Substitutions in a minibinder against a YheE family protein

The target was a YheE family protein from Bacillales.

Target sequence: MISHFQWRERKNNWLNKEWYISFYFRGVHYKAIYYKDGSIQWQTQKPPSDAQEVITEQIHDLVLYHIFEDHTPPL

Starting minibinder: SAEIARNTAKFLRDRKFLRRRHRILMAKFRAEAKTKSAALRAALARLGVSPGLSRRIVAAYRREWDDWMRRKRNKFNRMMRRDRAEFLRGIQ

Folding the sequences together gives this model.
């Protein structure tokens, strides 16, 4: 389970959208660039190979939750 | 032009990926709703709640899940419409 998921924009234009992401997994801090097509460019070491699929699935879900959904505040 | 065609292909691929991820995420929420509804039913049985009342309580709980998932789907659809409008303006 990853924790403390953070993101900020890297590119945001009509064609290219990219984000810096970061999180902790088993006490280790990971940083990456997330692309709109779902590809991930690791800036740190990759997560352990036995956890990469699970972590990638969690990242996709978190990105969809936090970045791609429109959150209109109530009036 | 060839540039417009390339950019359109990228836009459509990105949308296909996002739609796939959204379907997967909604399926995960439906599975969670099923699991939590079963746990609620079991807890009501342990407390001795009558079958009729239990069915009503679980049905209300399932309606809350359905409403929440509908709101999430509506937010995703709005984002997808906004994203398309932005793209169409950009290729002009």
């Amino acid at each position: 389970m990853i924790s403390h998921f953070q993101w900020r924009e890297r590119k945001n234009n009509w064609l290219n959208k990219e984000w810096y992401i970061s999180f902790y997994f088993r006490g280790v801090h990971y940083k990456a660039i997330y692309y709109k097509d779902g590809s991930i460019q690791w800036q740190t070491q990759k997560p352990p190979s036995d956890a990469q699929e699970v972590i990638t699935e969690q990242i996709h879900d978190l990105v969809l939750y936090h970045i791609f959904e429109d959150h209109t505040p109530p009036l | 032009s060839a540039e417009i065609a390339r950019n359109t292909a990228k836009f459509l691929r990105d949308r296909k990926f996002l739609r796939r991820r959204h379907r997967i995420l909604m399926a995960k929420f439906r599975a969670e709703a099923k699991t939590k509804s079963a746990a609620l039913r079991a807890a009501l049985a342990r407390l001795g709640v009558s079958p009729g009342l239990s069915r009503r309580i679980v049905a209300a709980y399932r309606r809350e899940w359905d409403d929440w998932m509908r709101r999430k789907r509506n937010k995703f659809n709005r984002m997808m419409r906004r994203d398309r409008a932005e793209f169409l303006r950009g290729i002009q």

All structures and effects on binding described here were computed, and none has been tested by experiment.

1. The predicted affinity conferred by F17→L fell far below that of the template, the best design so far, here the starting binder. In binder helix 1, F17 had rested against target D37, G38 and H60. The leucine variant could not be placed reliably on the target, suggesting that a smaller, branched side chain could not replace the flat ring.

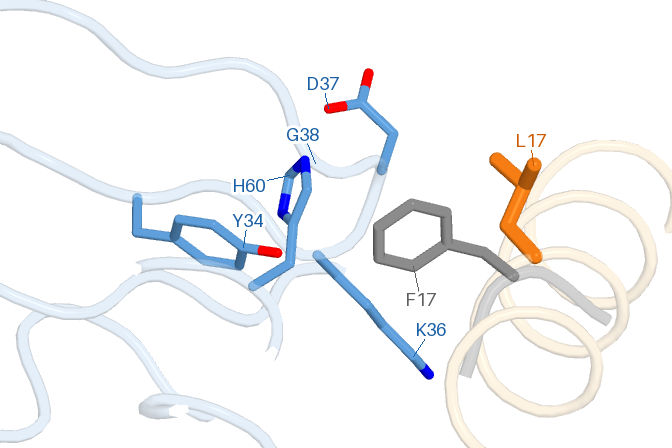
F17→L near target Y34, K36, D37, G38 and H60, with the old side chain gray, the new one orange and target residues blue. Here and below, any dashes link polar atoms that lie close in one sampled model; only those that persist from model to model count as bonds in the text.

2. I91→W, at the end of helix 2, was a predicted loss for binding. Tryptophan lay against target W14 just as isoleucine had, and binder K72 came to rest on target E69. These contacts did not explain the loss.

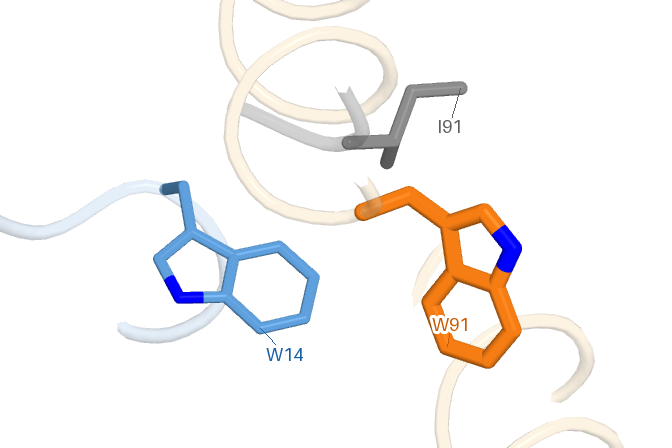
I91→W beside target W14.

3. Under R82→H, in helix 2, the computed affinity hardly moved. Arginine had made no lasting contact with the target, and histidine only grazed target H71, so the position probably contributed little.

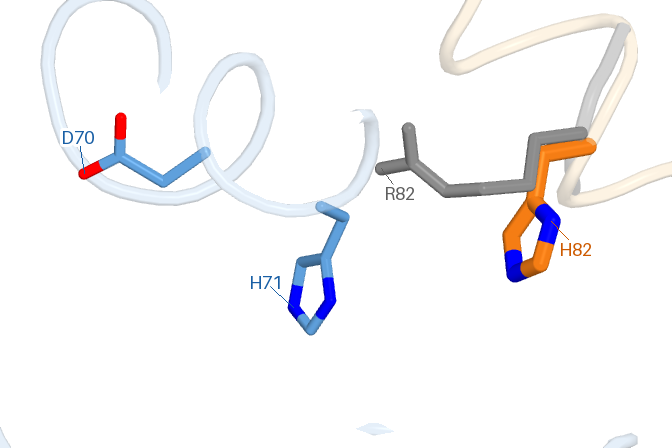
R82→H near target D70 and H71.

4. In the W68→F variant, the modeled bond with the target was about as strong as in the template. Tryptophan, in helix 2, had only brushed target Y65, whereas phenylalanine lay against Y65 and the target loop from H71 to P74. The broader contact brought no evident benefit, and W68 stayed.

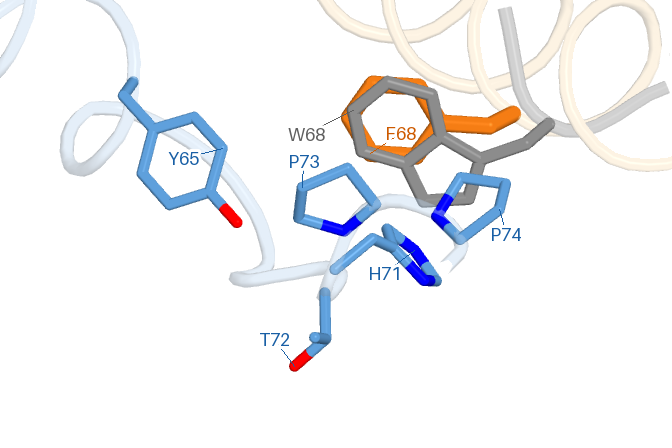
W68→F with target Y65, H71, T72, P73 and P74.

5. I'd call F87→Y roughly neutral for predicted binding. Late in helix 2, phenylalanine had touched target W14 and L15, while tyrosine kept only W14. The contact with L15 appeared dispensable.

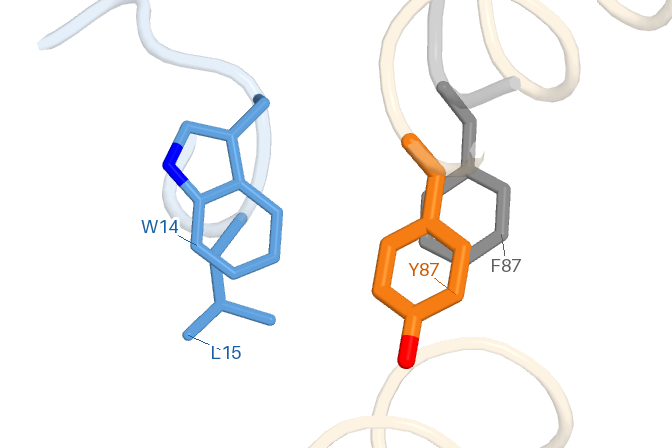
F87→Y beside target W14 and L15.

6. The computed effect of F29→Y on binding was about neutral. This helix 1 ring had lain against target Y65 and, with the hydroxyl added, only skimmed it. Close packing there seemed to matter little.

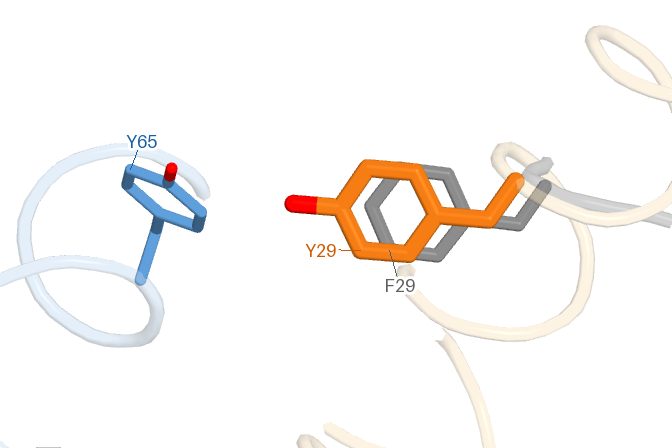
F29→Y beside target Y65.

7. The predicted affinity conferred by R21→L trailed the template's by a wide margin. From helix 1, arginine had formed salt bridges with target E57 and D61 and leaned on H60. Leucine has neither the charge nor the reach to pair with that acidic helix face, which may be why no dependable complex emerged.

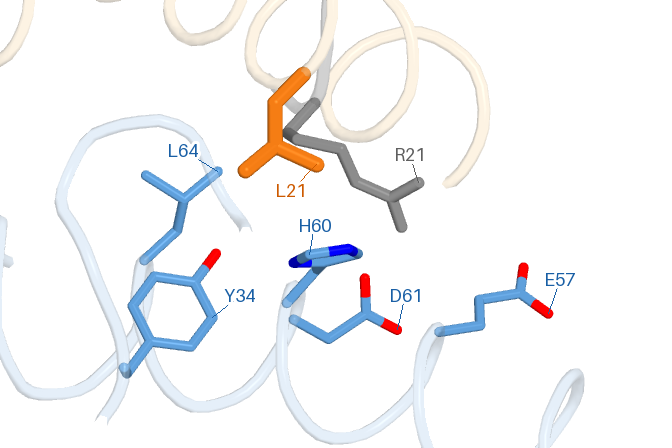
R21→L near target Y34, E57, H60, D61 and L64.

8. K72→G, in helix 2, was a predicted gain for binding, and this variant became the template. Lysine had made glancing contact with target Y65 and E69, and glycine only grazed E69. The contacts offered no clear reason for the gain, especially as glycine usually destabilizes a helix.

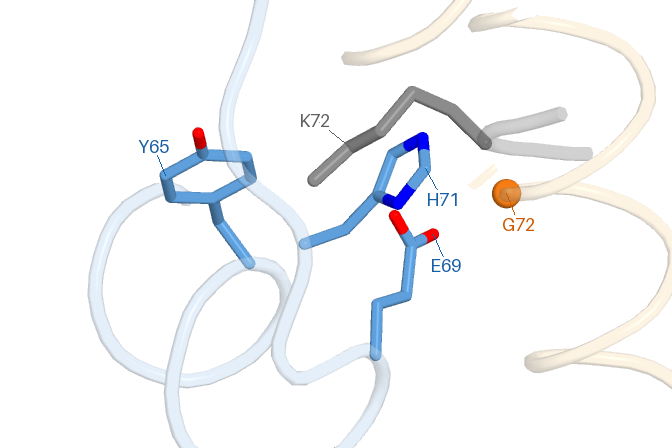
K72→G near target Y65, E69 and H71.

9. Under F17→E, the modeled affinity dropped steeply. Glutamate lost the ring's contacts with target G38 and H60 and merely brushed D37, whose like charge may have repelled it. Binder R21 also lost its salt bridges to target E57 and D61, and binder F29 left target Y65, although binder F76 gained contact with target F68.

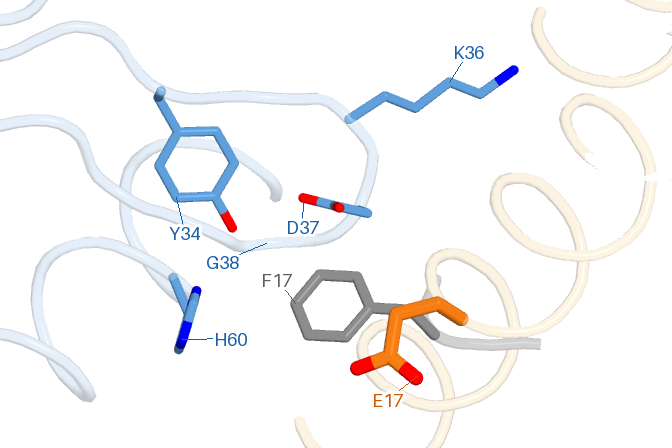
F17→E near target Y34, K36, D37, G38 and H60.

10. In the variant combining N7→L and G90→Y, the predicted bond with the target was weaker than in the template. In helix 1, leucine added target W14 to asparagine's contact with L15, while in helix 2 tyrosine settled on W14, which glycine had only grazed. Meanwhile binder D14 left target D37, binder F87 left target L15, and binder E86 lost its salt bridge to target K17. Added bulk may have displaced these neighbors, but neither substitution could be blamed individually.

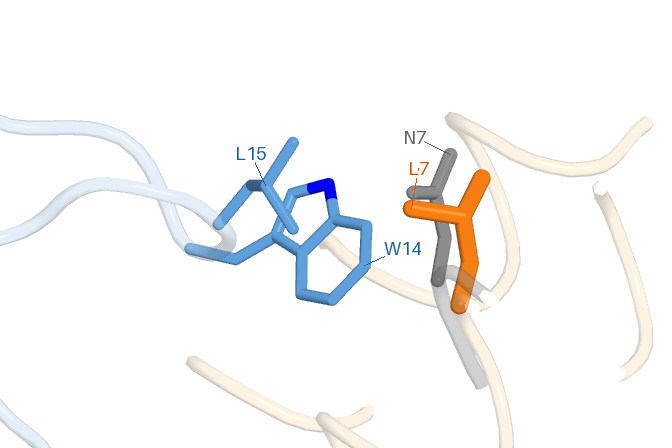
N7→L beside target W14 and L15.

11. I'd call H22→I essentially neutral for modeled binding. Histidine, in helix 1, had rested on target L64 and hydrogen-bonded to E69. Isoleucine kept only the L64 contact, so the hydrogen bond seemed expendable.

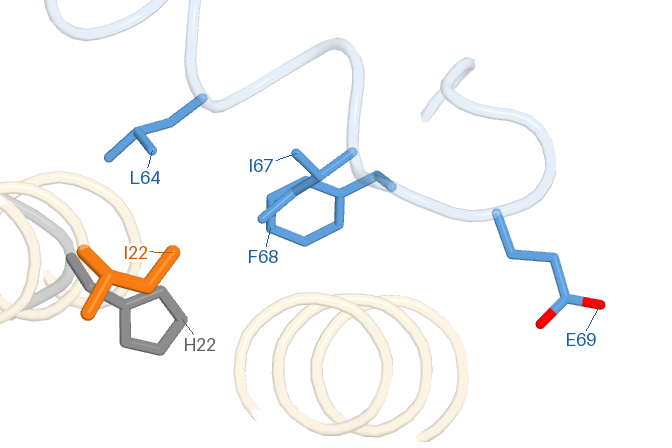
H22→I near target L64, I67, F68 and E69.

12. The predicted effect of F17→L, now on the template carrying G72, was strongly detrimental. This time a complex could be modeled, in which leucine touched target D37 but no longer G38 or H60. Binder R21 exchanged its salt bridges to target E57 and D61 for a hydrogen bond to the D37 backbone, and binder F29 left target Y65. Together with the glutamate variant, this suggested that the ring helped hold R21 in register.

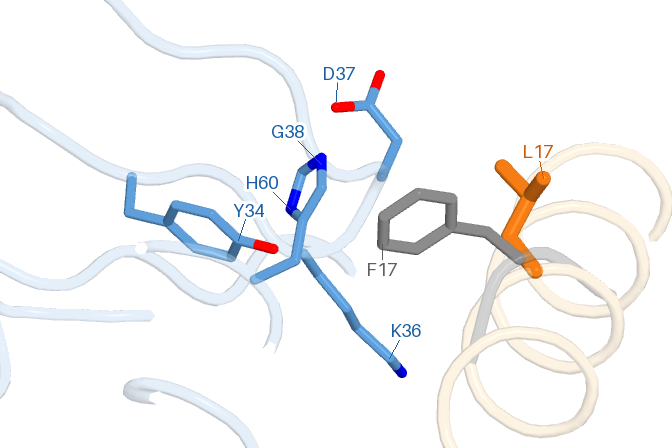
F17→L near target Y34, K36, D37, G38 and H60.

13. The computed affinity conferred by F17→Y with E86→V lay far below the template's. Tyrosine stayed on target D37 and G38 and formed hydrogen bonds to Y34 and H60. Valine, in helix 2, kept glutamate's contact with target W14 but could not preserve the salt bridge to K17. Binder N7 gained contact with target W14, and binder Y61 lost a hydrogen bond to the backbone of target L75. The hydroxyl, the missing charge or both could have been responsible.

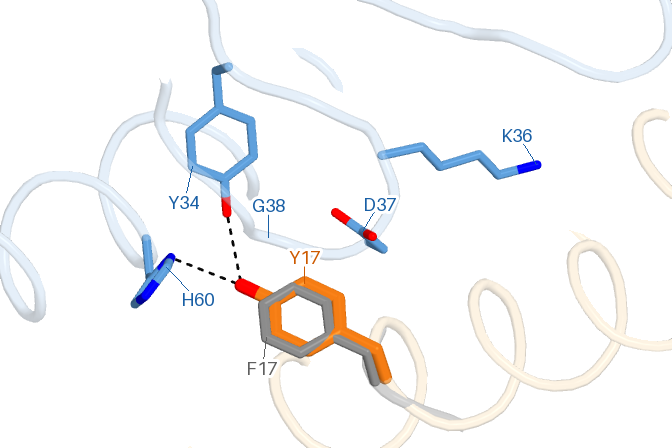
F17→Y with target Y34, K36, D37, G38 and H60.

14. R71→H, in binder helix 2, was predicted to be about binding-neutral. Arginine had skimmed the target's own H71, and the new histidine sat more closely against it. As with W68→F, more contact with this target loop made no evident difference.

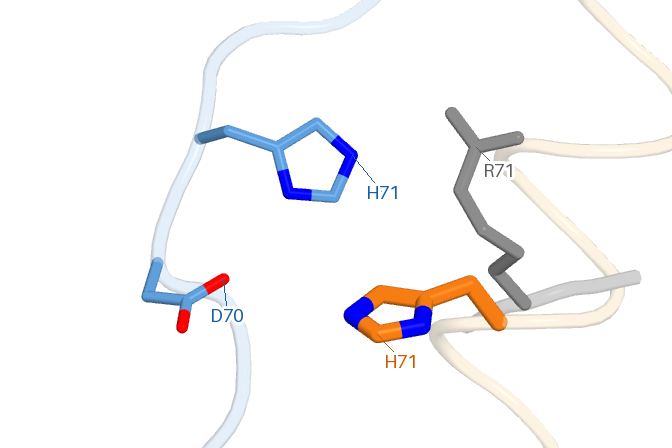
Binder R71→H near target D70 and H71.

15. Under R21→N and K28→P together, the predicted affinity fell sharply. R21 had paired with target E57 and D61 and touched H60, K28 had also paired with D61, and the variant had no reliable placement on the target. Both substitutions removed positive charge facing the acidic patch, and proline may also have distorted helix 1, but their effects could not be separated.

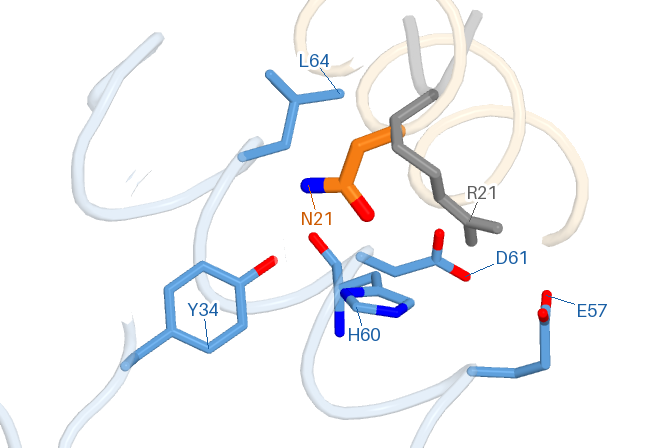
R21→N, with the variant laid onto the earlier design's pose, near target Y34, E57, H60, D61 and L64.

16. In the F29→M variant, the computed bond with the target was about as strong as in the template. Methionine made no persistent contact where phenylalanine had met target Y65. Like the tyrosine variant, it implied that this contact carried little weight.

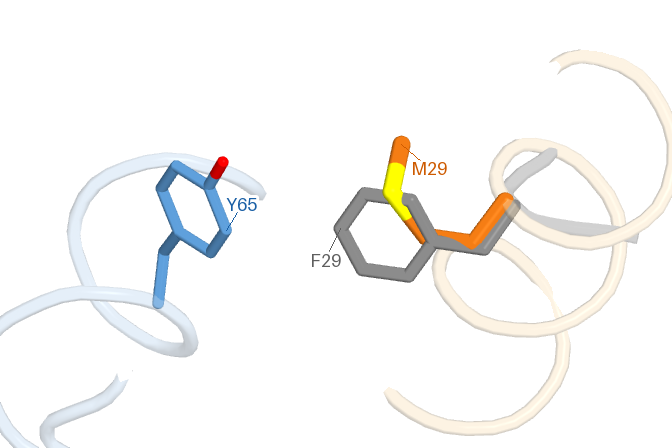
F29→M near target Y65.

17. I'd call E64→L about neutral for predicted binding. In helix 2, glutamate had only brushed target P74, and leucine lay against it. A nonpolar side chain suits a proline ring, but the patch was perhaps too peripheral to matter, and E64 stayed.

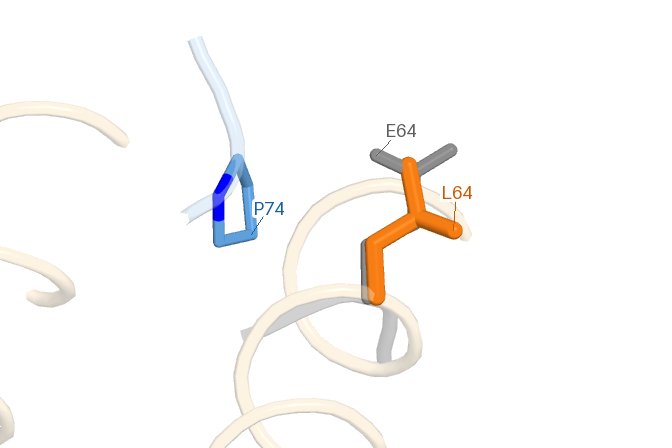
E64→L beside target P74.

18. The modeled effect of M79→W on binding was favorable, and the substitution joined G72 in the template. Methionine, in helix 2, had touched only target F68, whereas tryptophan also reached K17 and W19 on a target strand. The broad indole probably filled the space between these aromatic rings and the lysine's aliphatic stem. Binder R21 also gained contact with target L64, and binder F76 with target F68.

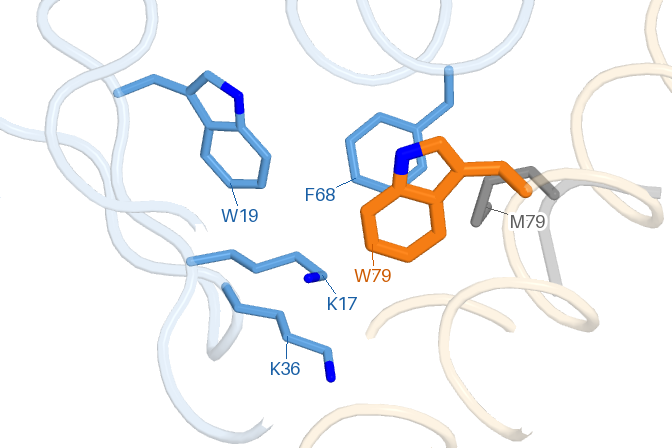
M79→W with target K17, W19, K36 and F68.

19. The predicted affinity conferred by N7→Q with R15→S exceeded the template's, and both helix 1 substitutions were kept. Glutamine rested on target L15 as asparagine had, and serine grazed target K36, where arginine had made no stable contact. Binder H22 gained packing against target E69, while binder K10 and F87 left target L15. Removing a positive charge near target K36 may have helped, but the contacts were inconclusive and neither substitution was tried alone.

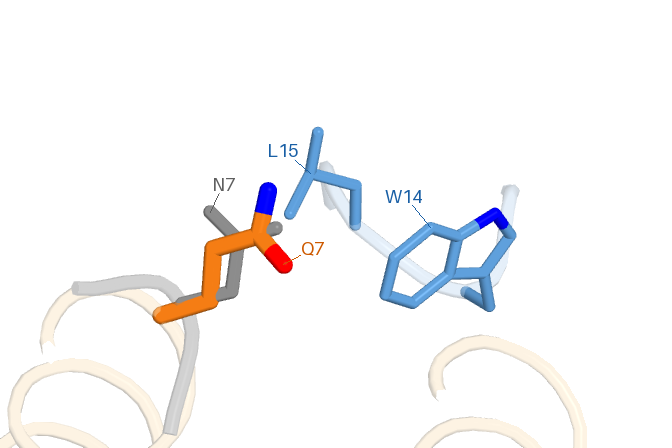
N7→Q beside target W14 and L15.

This last variant was the best overall. It carried N7→Q, R15→S, K72→G and M79→W, had a confidently modeled interface, and was predicted to bind far better than the starting design.

Final minibinder: SAEIARQTAKFLRDSKFLRRRHRILMAKFRAEAKTKSAALRAALARLGVSPGLSRRIVAAYRREWDDWMRRGRNKFNRWMRRDRAEFLRGIQ

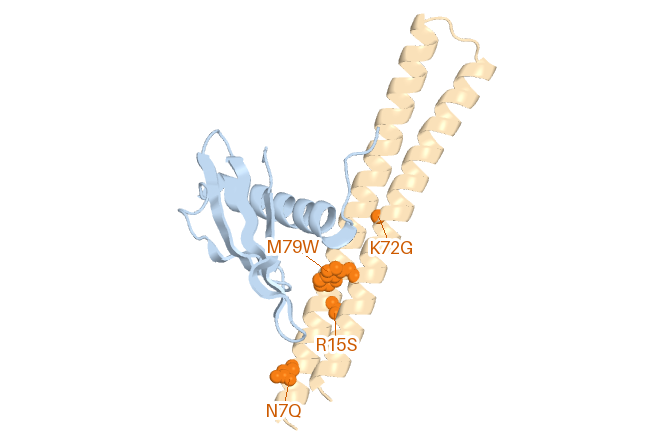
The whole final complex, with the target pale blue, the binder pale orange and the side chains that differ from the start as orange spheres.

For this target, the predictions favored a binder anchored by phenylalanine at position 17, against target D37, G38 and H60, and by arginine at 21, paired with target E57 and D61. They also favored tryptophan at 79, spanning target K17, W19 and F68, and, for less clear reasons, glycine at 72 and the combination of Q7 and S15. Complementary charges surrounded these anchors in the final model, with binder K28 at target D61, binder D83 at target K17 and K36, and binder E86 at target K17, although none was changed on its own.

Binder positions 22, 29, 64, 68, 71, 82 and 87 tolerated the substitutions tried, and closer contact with the target's H71 to P74 loop brought no predicted gain. The models argued against leucine or glutamate at binder position 17, loss of the arginine at 21, and extra bulk around target W14, whether from tryptophan at 91 or from leucine at 7 combined with tyrosine at 90.